# Nanobody substitutions against an archaeal LEA type 2 family protein

Target, an LEA type 2 family protein from Archaea (possibly one domain of it): MITGFSILNVEGKIDSSDALARQRFPRLNINIDKVSTAGAKLDVEYTFEADYHDGETKDSKRIGHIKLNGVVEVTESKDETTKVLEKWNKDHVLPINLAEEIINGLNFRCSATGTLVAYSLGLIPPLVISTTKIQEGPQNK

Starting nanobody, numbered sequentially along the chain: QVQLVESGGALVQPGGSLRLSCAASGFTVRDEYMRWYRQAPGKEREWVAGMQGKFGLISYEDSVKGRFTISRDDARNTVYLQMNSLKPEDTAVYYCNVLSDGQYWGQGTQVTVSS

Computed backbone of the complex, before any changes:
């Protein structure tokens, strides 16, 4: 189970202020940088990235980015932490349930910090808000 | 049938950039663990990058961190490897791989970084 989240580095940068008005919603990525163990503890080092461009093509101009680095601490039995590390070393994957917990926790925490950084730089907040669709009855069109 | 078709390999100068593509059929890339491997002449095939399932967890081998970016286009069922700041030691055949109930490989695409 996840027993800790930390953000250890916060970076935000504008590469092209001229393109800010044309910015699009950023591409969001979570990177797993390293997995290590100490007995019943598993440390998952991560990077959360939001990358801003003025379009969707390879020719799009880079506007800026937000990058957050940190560690997720997981506490399990020694046997479970050993199994997770072995799977990571062999296949470079985390168990599905653990991966889901990490993503959900990081999206929550990093979106909040990322929004503060984005606001400071004039960037679109790096979060997705679900929209509600309302169905109308028989149409009068 | 599961098929993986790599493309985009080329000869480039050191410091150059290249984008590899892996078009998949027979499964949905969003649902699987997609990986890039590479094999230099006389070397064993080594893992380069991975993207785990619909969660999109990404990981990189240490020597390519910050230079390579894995991504995917779910609508095209395609995985990409953007390679920047290429070095001669990046010269290899690059393979797309899916880890599912077993492993499936593409045919590979040659990347050569040379003056």

All structures and binding effects described here were computed, not measured.

## CDR2 and CDR3 along the target's loop

Gln52Tyr appeared highly detrimental to predicted binding. In the starting binder, Gln52 of CDR2 lay against the target's loop residue Val93 and hydrogen-bonded to the backbone of neighbouring Leu94. With tyrosine there, the complex could not be modelled reliably. A rigid ring may have been too bulky for a space that suited a flexible amide, and the starting design remained the parent sequence.

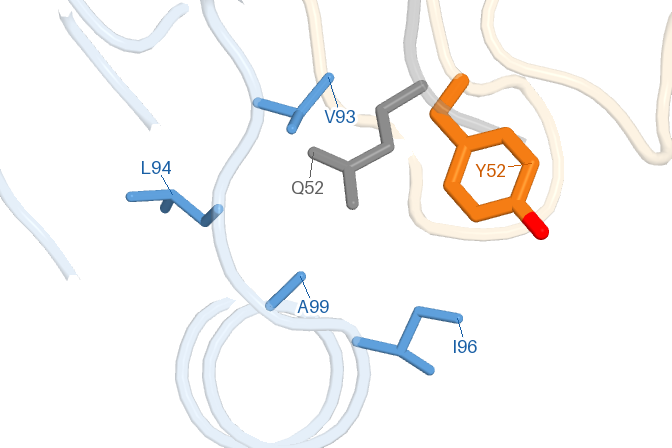
Gln52Tyr laid onto the earlier pose near target Val93, Leu94 and Ile96, with the old side chain gray, the new one orange and target residues blue. In every panel, a dashed line is a polar contact in that particular model; the description keeps to bonds found in a majority of the models.

When the binder took on Leu99Val in CDR3, its predicted engagement with the target was impaired. Leu99 had rested against target Asp91, just before the loop, whereas valine made no consistent contact. Valine is one carbon shorter and probably could not reach, so leucine stayed.

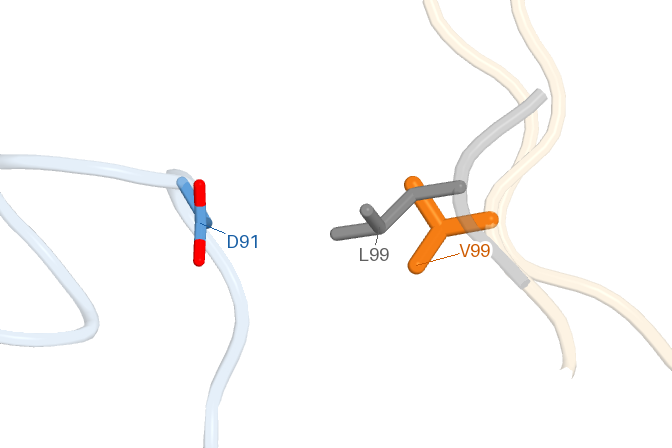
Leu99Val beside target Asp91.

## CDR2 between strand and helix

Introduced into CDR2, Leu57Ala was a major setback for computed binding. Leu57 had occupied a hydrophobic patch formed by Ile30 and Ile32 on a target strand and Ala99 and Ile103 on a target helix. The alanine variant had no dependable bound structure and was dropped. Its single methyl group was presumably too small to bridge the two sides of the patch.

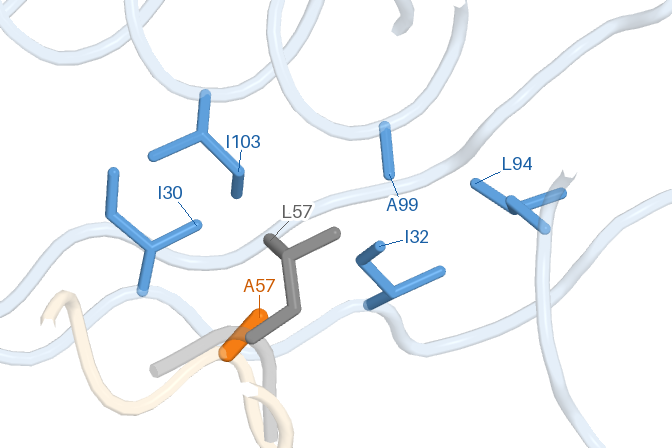
Leu57Ala among target Ile30, Ile32, Leu94, Ala99 and Ile103.

In models of the complex, the Leu57Tyr variant bound more favorably than the parent sequence. Tyrosine kept leucine's contacts with target Ile32, Ala99 and Ile103, traded Ile30 for Leu94, and added a hydrogen bond to the Leu94 backbone. Binder Gln52 meanwhile lost its own bond to that backbone and its contact with target Val93. A ring that covered the patch while offering a hydroxyl to the loop apparently outweighed those losses. Tyr57 was carried forward.

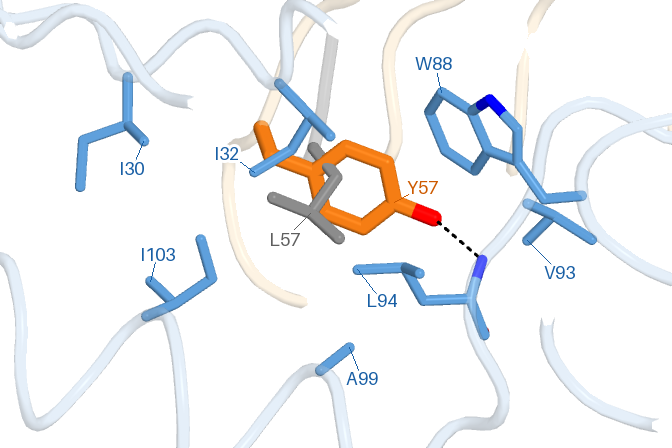
Leu57Tyr with target Ile30, Ile32, Trp88, Val93, Leu94, Ala99 and Ile103.

There was reason to expect that Ile58Gln, at the next CDR2 position, made binding stronger. Ile58 had paired its backbone with those of target Ile30 and Ile32, as adjacent strands do in a sheet, while its side chain leaned on target Asn29. Glutamine preserved the pairing and formed a hydrogen bond with Asn29. An amide likely suited this polar neighbour better than a hydrocarbon did, and Gln58 joined Tyr57 in the parent sequence.

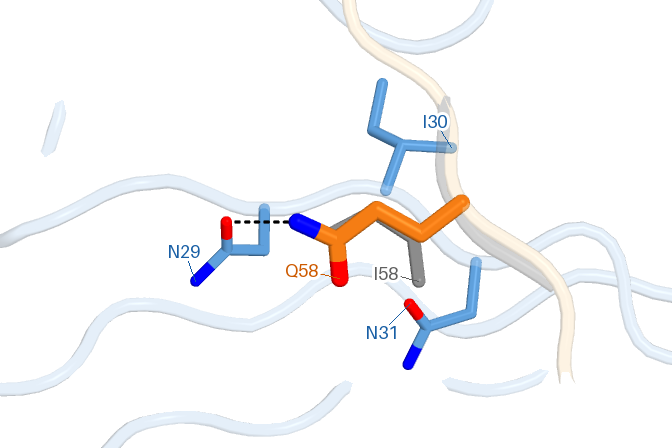
Ile58Gln alongside target Asn29, Ile30 and Asn31.

## The tyrosines of CDR1 and CDR2

Next to the parent sequence, the variant combining Tyr33Phe in CDR1 with Tyr57Phe was predicted to bind far worse. Each substitution removed a hydroxyl. Phe33 still touched target Val93 and also reached Ile96. Phe57 added target Ala99 and Ile102 to its contacts but lost the bond to the Leu94 backbone, and binder Gln52 returned to target Val93 and Leu94. The additional packing did not save the variant, although this pair alone could not show which substitution cost more.

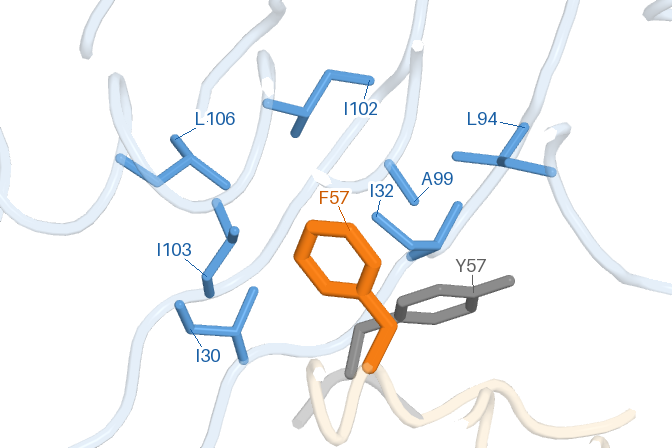
Tyr57Phe from the double variant, with target Ile30, Ile32, Leu94, Ala99, Ile102 and Ile103.

Tyr33Phe alone appeared severely detrimental to modelled binding. In the parent sequence, Tyr33 had simply packed against target Val93, yet without its hydroxyl the binder could not be placed with confidence. That contact did not explain so large a loss. Tyr33 was retained.

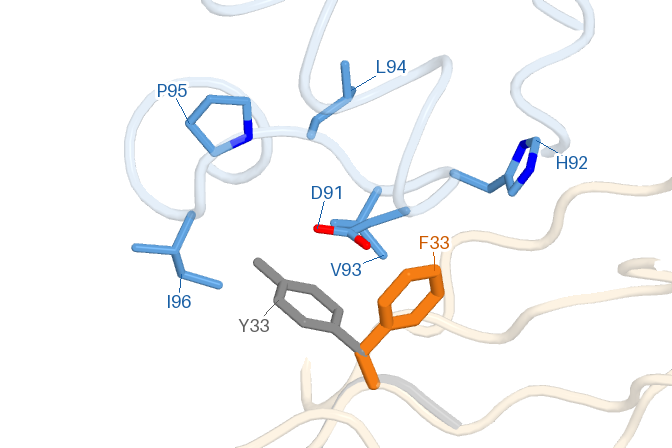
Tyr33Phe laid onto the earlier pose, beside target residues Asp91 through Ile96.

With Tyr57Arg, the binder's engagement with the target was expected to be greatly impaired. Tyr57 in this parent sequence lay against target Ile30, Ile32 and Ile103 and bonded to the Leu94 backbone, whereas the arginine variant gave no reliable complex. Arginine can also donate hydrogen bonds, but burying its charge among isoleucines was probably too costly. It was not kept.

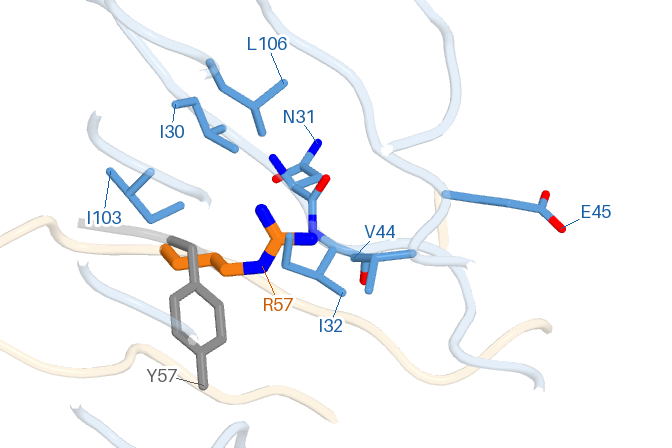
Tyr57Arg laid onto the earlier pose, with target residues including Ile30, Ile32, Glu45 and Ile103.

## The CDR2 face from Gln52 to Ser59

Introduced together, Tyr57Trp and Gln58Tyr were a large setback for predicted binding. The original residues had provided packing in the hydrophobic patch, hydrogen bonds to target Leu94 and Asn29, and the strand pairing. No trustworthy arrangement emerged for their replacements, and the variant was discarded. Two enlarged side chains may have crowded the target strand, but their effects could not be separated.

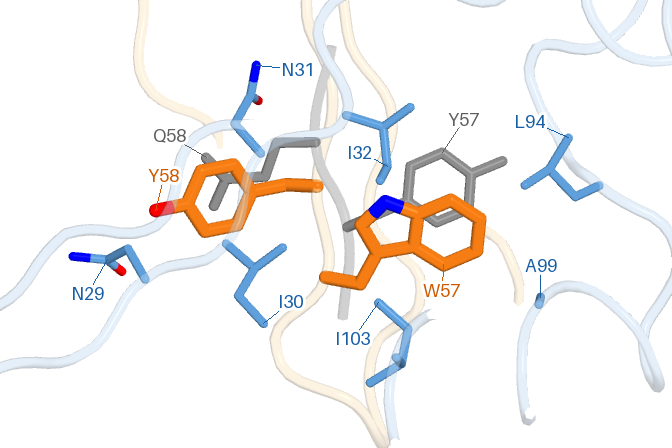
Tyr57Trp and Gln58Tyr with target Asn29 through Ile32, Leu94, Ala99 and Ile103.

In models of the complex, the variant carrying Phe55Met and Tyr57Gly bound far less favorably than the parent sequence. Phe55 had covered Ile96, Glu100 and Ile103 on the target helix, adjoining the patch held by Tyr57. With both rings gone, the binder's position became uncertain. Glycine could plausibly have emptied the patch, as suspected for alanine, though methionine's share was unknown. Neither substitution was adopted.

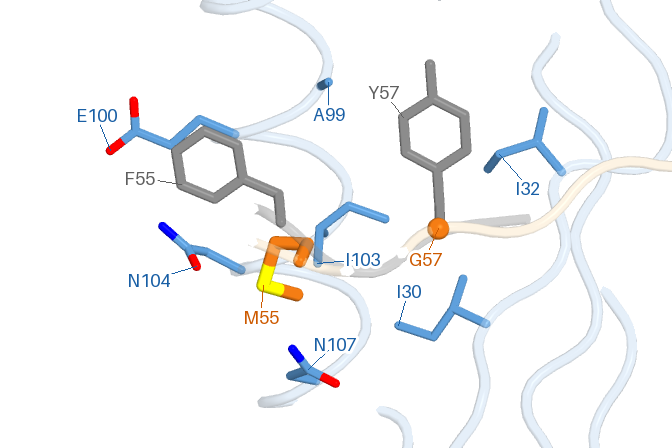
Phe55Met and Tyr57Gly laid onto the earlier pose, near target Ile30, Ile32, Ala99, Glu100 and Ile103.

There was reason to expect that Tyr57Leu with Gln58Gly made binding weaker. Leucine still met target Ile30, Ile32 and Ile103, and glycine maintained the backbone pairing, but their predecessors' hydrogen bonds to target Leu94 and Asn29 disappeared. Binder Gln52 regained its hold on target Val93 and Leu94, and framework Tyr60 touched target Asn31. These gains apparently fell short of the losses, perhaps compounded by glycine's flexibility, and the parent sequence stood.

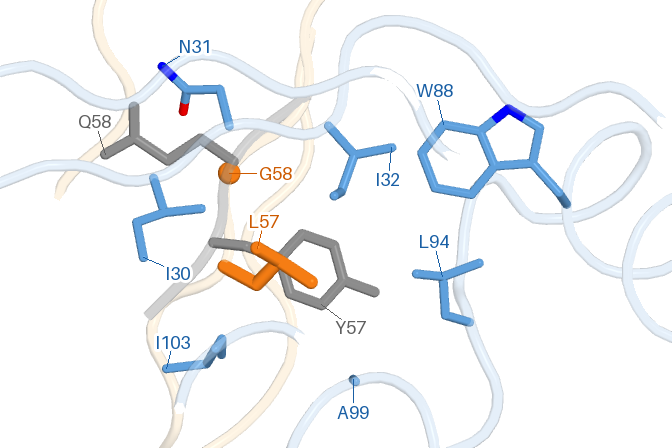
Tyr57Leu and Gln58Gly with target Ile30, Asn31, Ile32, Leu94 and Ile103.

Next to the parent sequence containing Tyr57 and Gln58, a Gln52Tyr variant was computed to bind far worse. Here Gln52 only grazed target Ile96, but tyrosine again left the complex without a convincing structure. Since glutamine had little contact to lose, the result pointed toward a poor fit of the ring itself. Gln52 stayed.

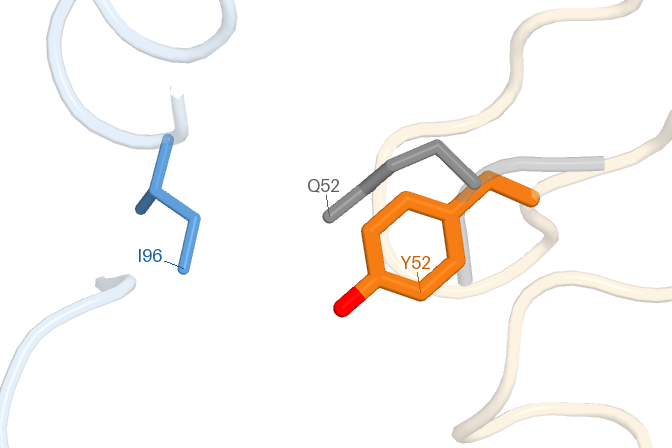
Gln52Tyr beside target Ile96.

Gln58Tyr combined with Ser59Met appeared strongly detrimental to predicted binding. Gln58 had bonded to the target strand, including Asn29, and the small Ser59 had sat against target Trp88. The variant could not be positioned reliably and was set aside. Added bulk may have disturbed the strand pairing, but tyrosine at position 58 had only been examined in pairs and could not be blamed alone.

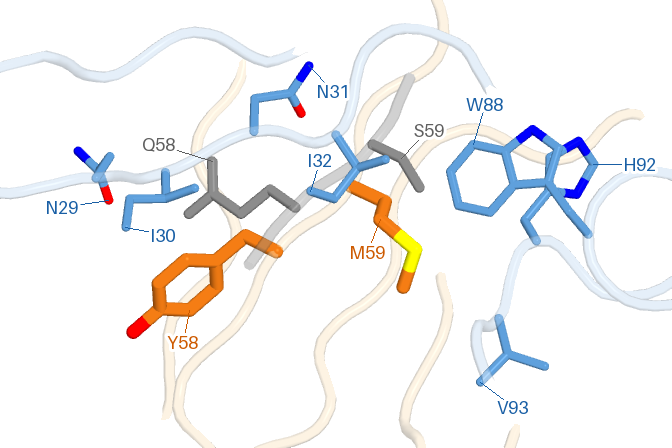
Gln58Tyr and Ser59Met with target Asn29 through Ile32, Trp88, His92 and Val93.

When the binder took on Tyr57Phe by itself, its modelled engagement was impaired. Phenylalanine retained target Ile30, Ile32 and Ile103 and added Ala99 and Ile102, but could not bond to the Leu94 backbone. Binder Gln52 took over that bond and touched target Val93. The result suggested that the Tyr57 hydroxyl was worth more than the extra hydrophobic contact, so tyrosine remained. The loss was milder than when Tyr33Phe had accompanied it, consistent with a separate cost at position 33.

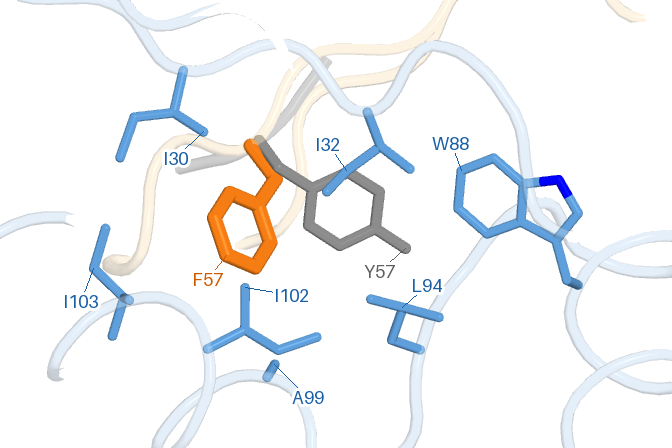
Tyr57Phe with target Ile30, Ile32, Trp88, Leu94, Ala99, Ile102 and Ile103.

## Position 55 on the helix, with the strand and loop contacts

Introduced into this binder, Phe55Leu and Gln58Thr together were an improvement for predicted binding. Leu55 kept the contacts with target Ile96, Glu100 and Ile103 and added Ala99. Thr58 preserved the backbone pairing and hydrogen-bonded to both target Asn29 and Asn31. Asn31 also gained a hydrogen bond from the backbone of binder Ser59 and a contact with Tyr60.

Threonine is short, polar and well suited to strands, so it may have tightened the pairing, while leucine may have fitted the helix more closely. Neither was tested alone, and both entered the parent sequence.

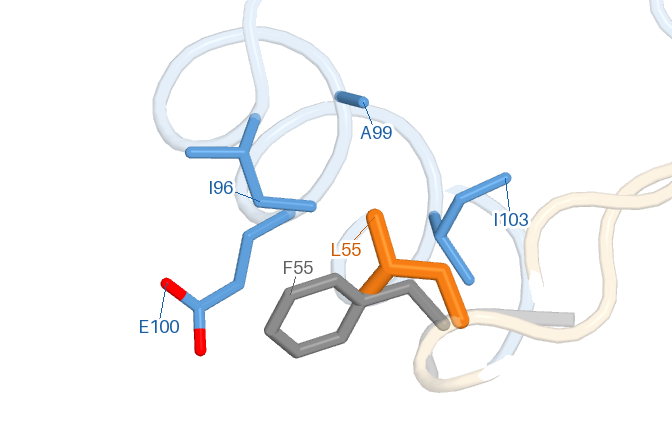
Phe55Leu against target Ile96, Ala99, Glu100 and Ile103.

In models of the complex, the variant with Tyr33Arg and Leu55Met bound less favorably than this new parent sequence. Tyr33 had touched target His92 and Val93 and bonded to the His92 backbone. Arg33 kept only Val93 and brought its positive charge close to target Lys87. Met55 merely brushed Ile103, giving up most of leucine's contact with the helix.

Binder Tyr57 gained target Ile30 and Trp88, and binder Leu99 gained target Val93, without making up the difference. Charge repulsion and lost packing could each have contributed, and neither substitution was kept.

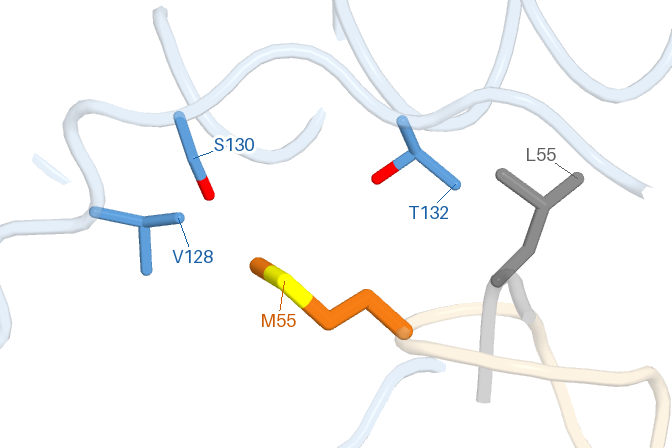
Leu55Met, with the old binder laid onto the new pose, near target Val128, Ser130 and Thr132.

## The interface as a whole

The best design carried Phe55Leu, Leu57Tyr and Ile58Thr and was predicted to bind far better than the starting nanobody, with a confidently modelled interface.

Final sequence: QVQLVESGGALVQPGGSLRLSCAASGFTVRDEYMRWYRQAPGKEREWVAGMQGKLGYTSYEDSVKGRFTISRDDARNTVYLQMNSLKPEDTAVYYCNVLSDGQYWGQGTQVTVSS

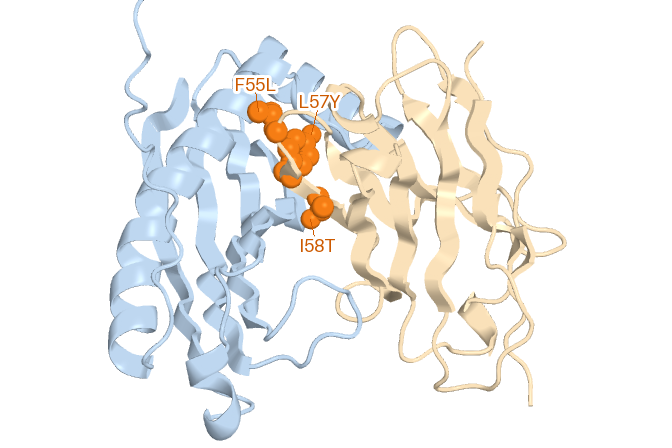
The whole final complex, with the target pale blue, the binder pale orange and the side chains that differ from the start as orange spheres.

The predictions favored a CDR2 that paired its backbone with target Ile30 and Ile32 and matched each side chain to its surroundings. At binder position 57 they favored tyrosine, which covered the hydrophobic patch and bonded to the target's Leu94 backbone. Position 58 did best with a modestly sized polar residue facing the target's asparagines: glutamine, or threonine together with Leu55. At position 55, leucine or phenylalanine supplied hydrophobic cover for the helix.

Around the target's loop, the predictions favored keeping binder Tyr33 against His92 and Val93, Leu99 within reach of Asp91, and glutamine at position 52. Binder Ser59 rested on target Trp88. Three further contacts were present but never varied: binder Arg35 formed a salt bridge with target Asp91, Trp47 lay against target His92, and Lys65 bonded to the backbone of target Asp33.

The predictions disfavored a tiny or positively charged residue at binder position 57, removal of the hydroxyl from Tyr33 or Tyr57, tyrosine at 52 and the shorter valine at 99. With less certainty, because the evidence came from paired substitutions, they also disfavored tryptophan at 57, tyrosine or glycine at 58, methionine at 55 or 59, and arginine at 33.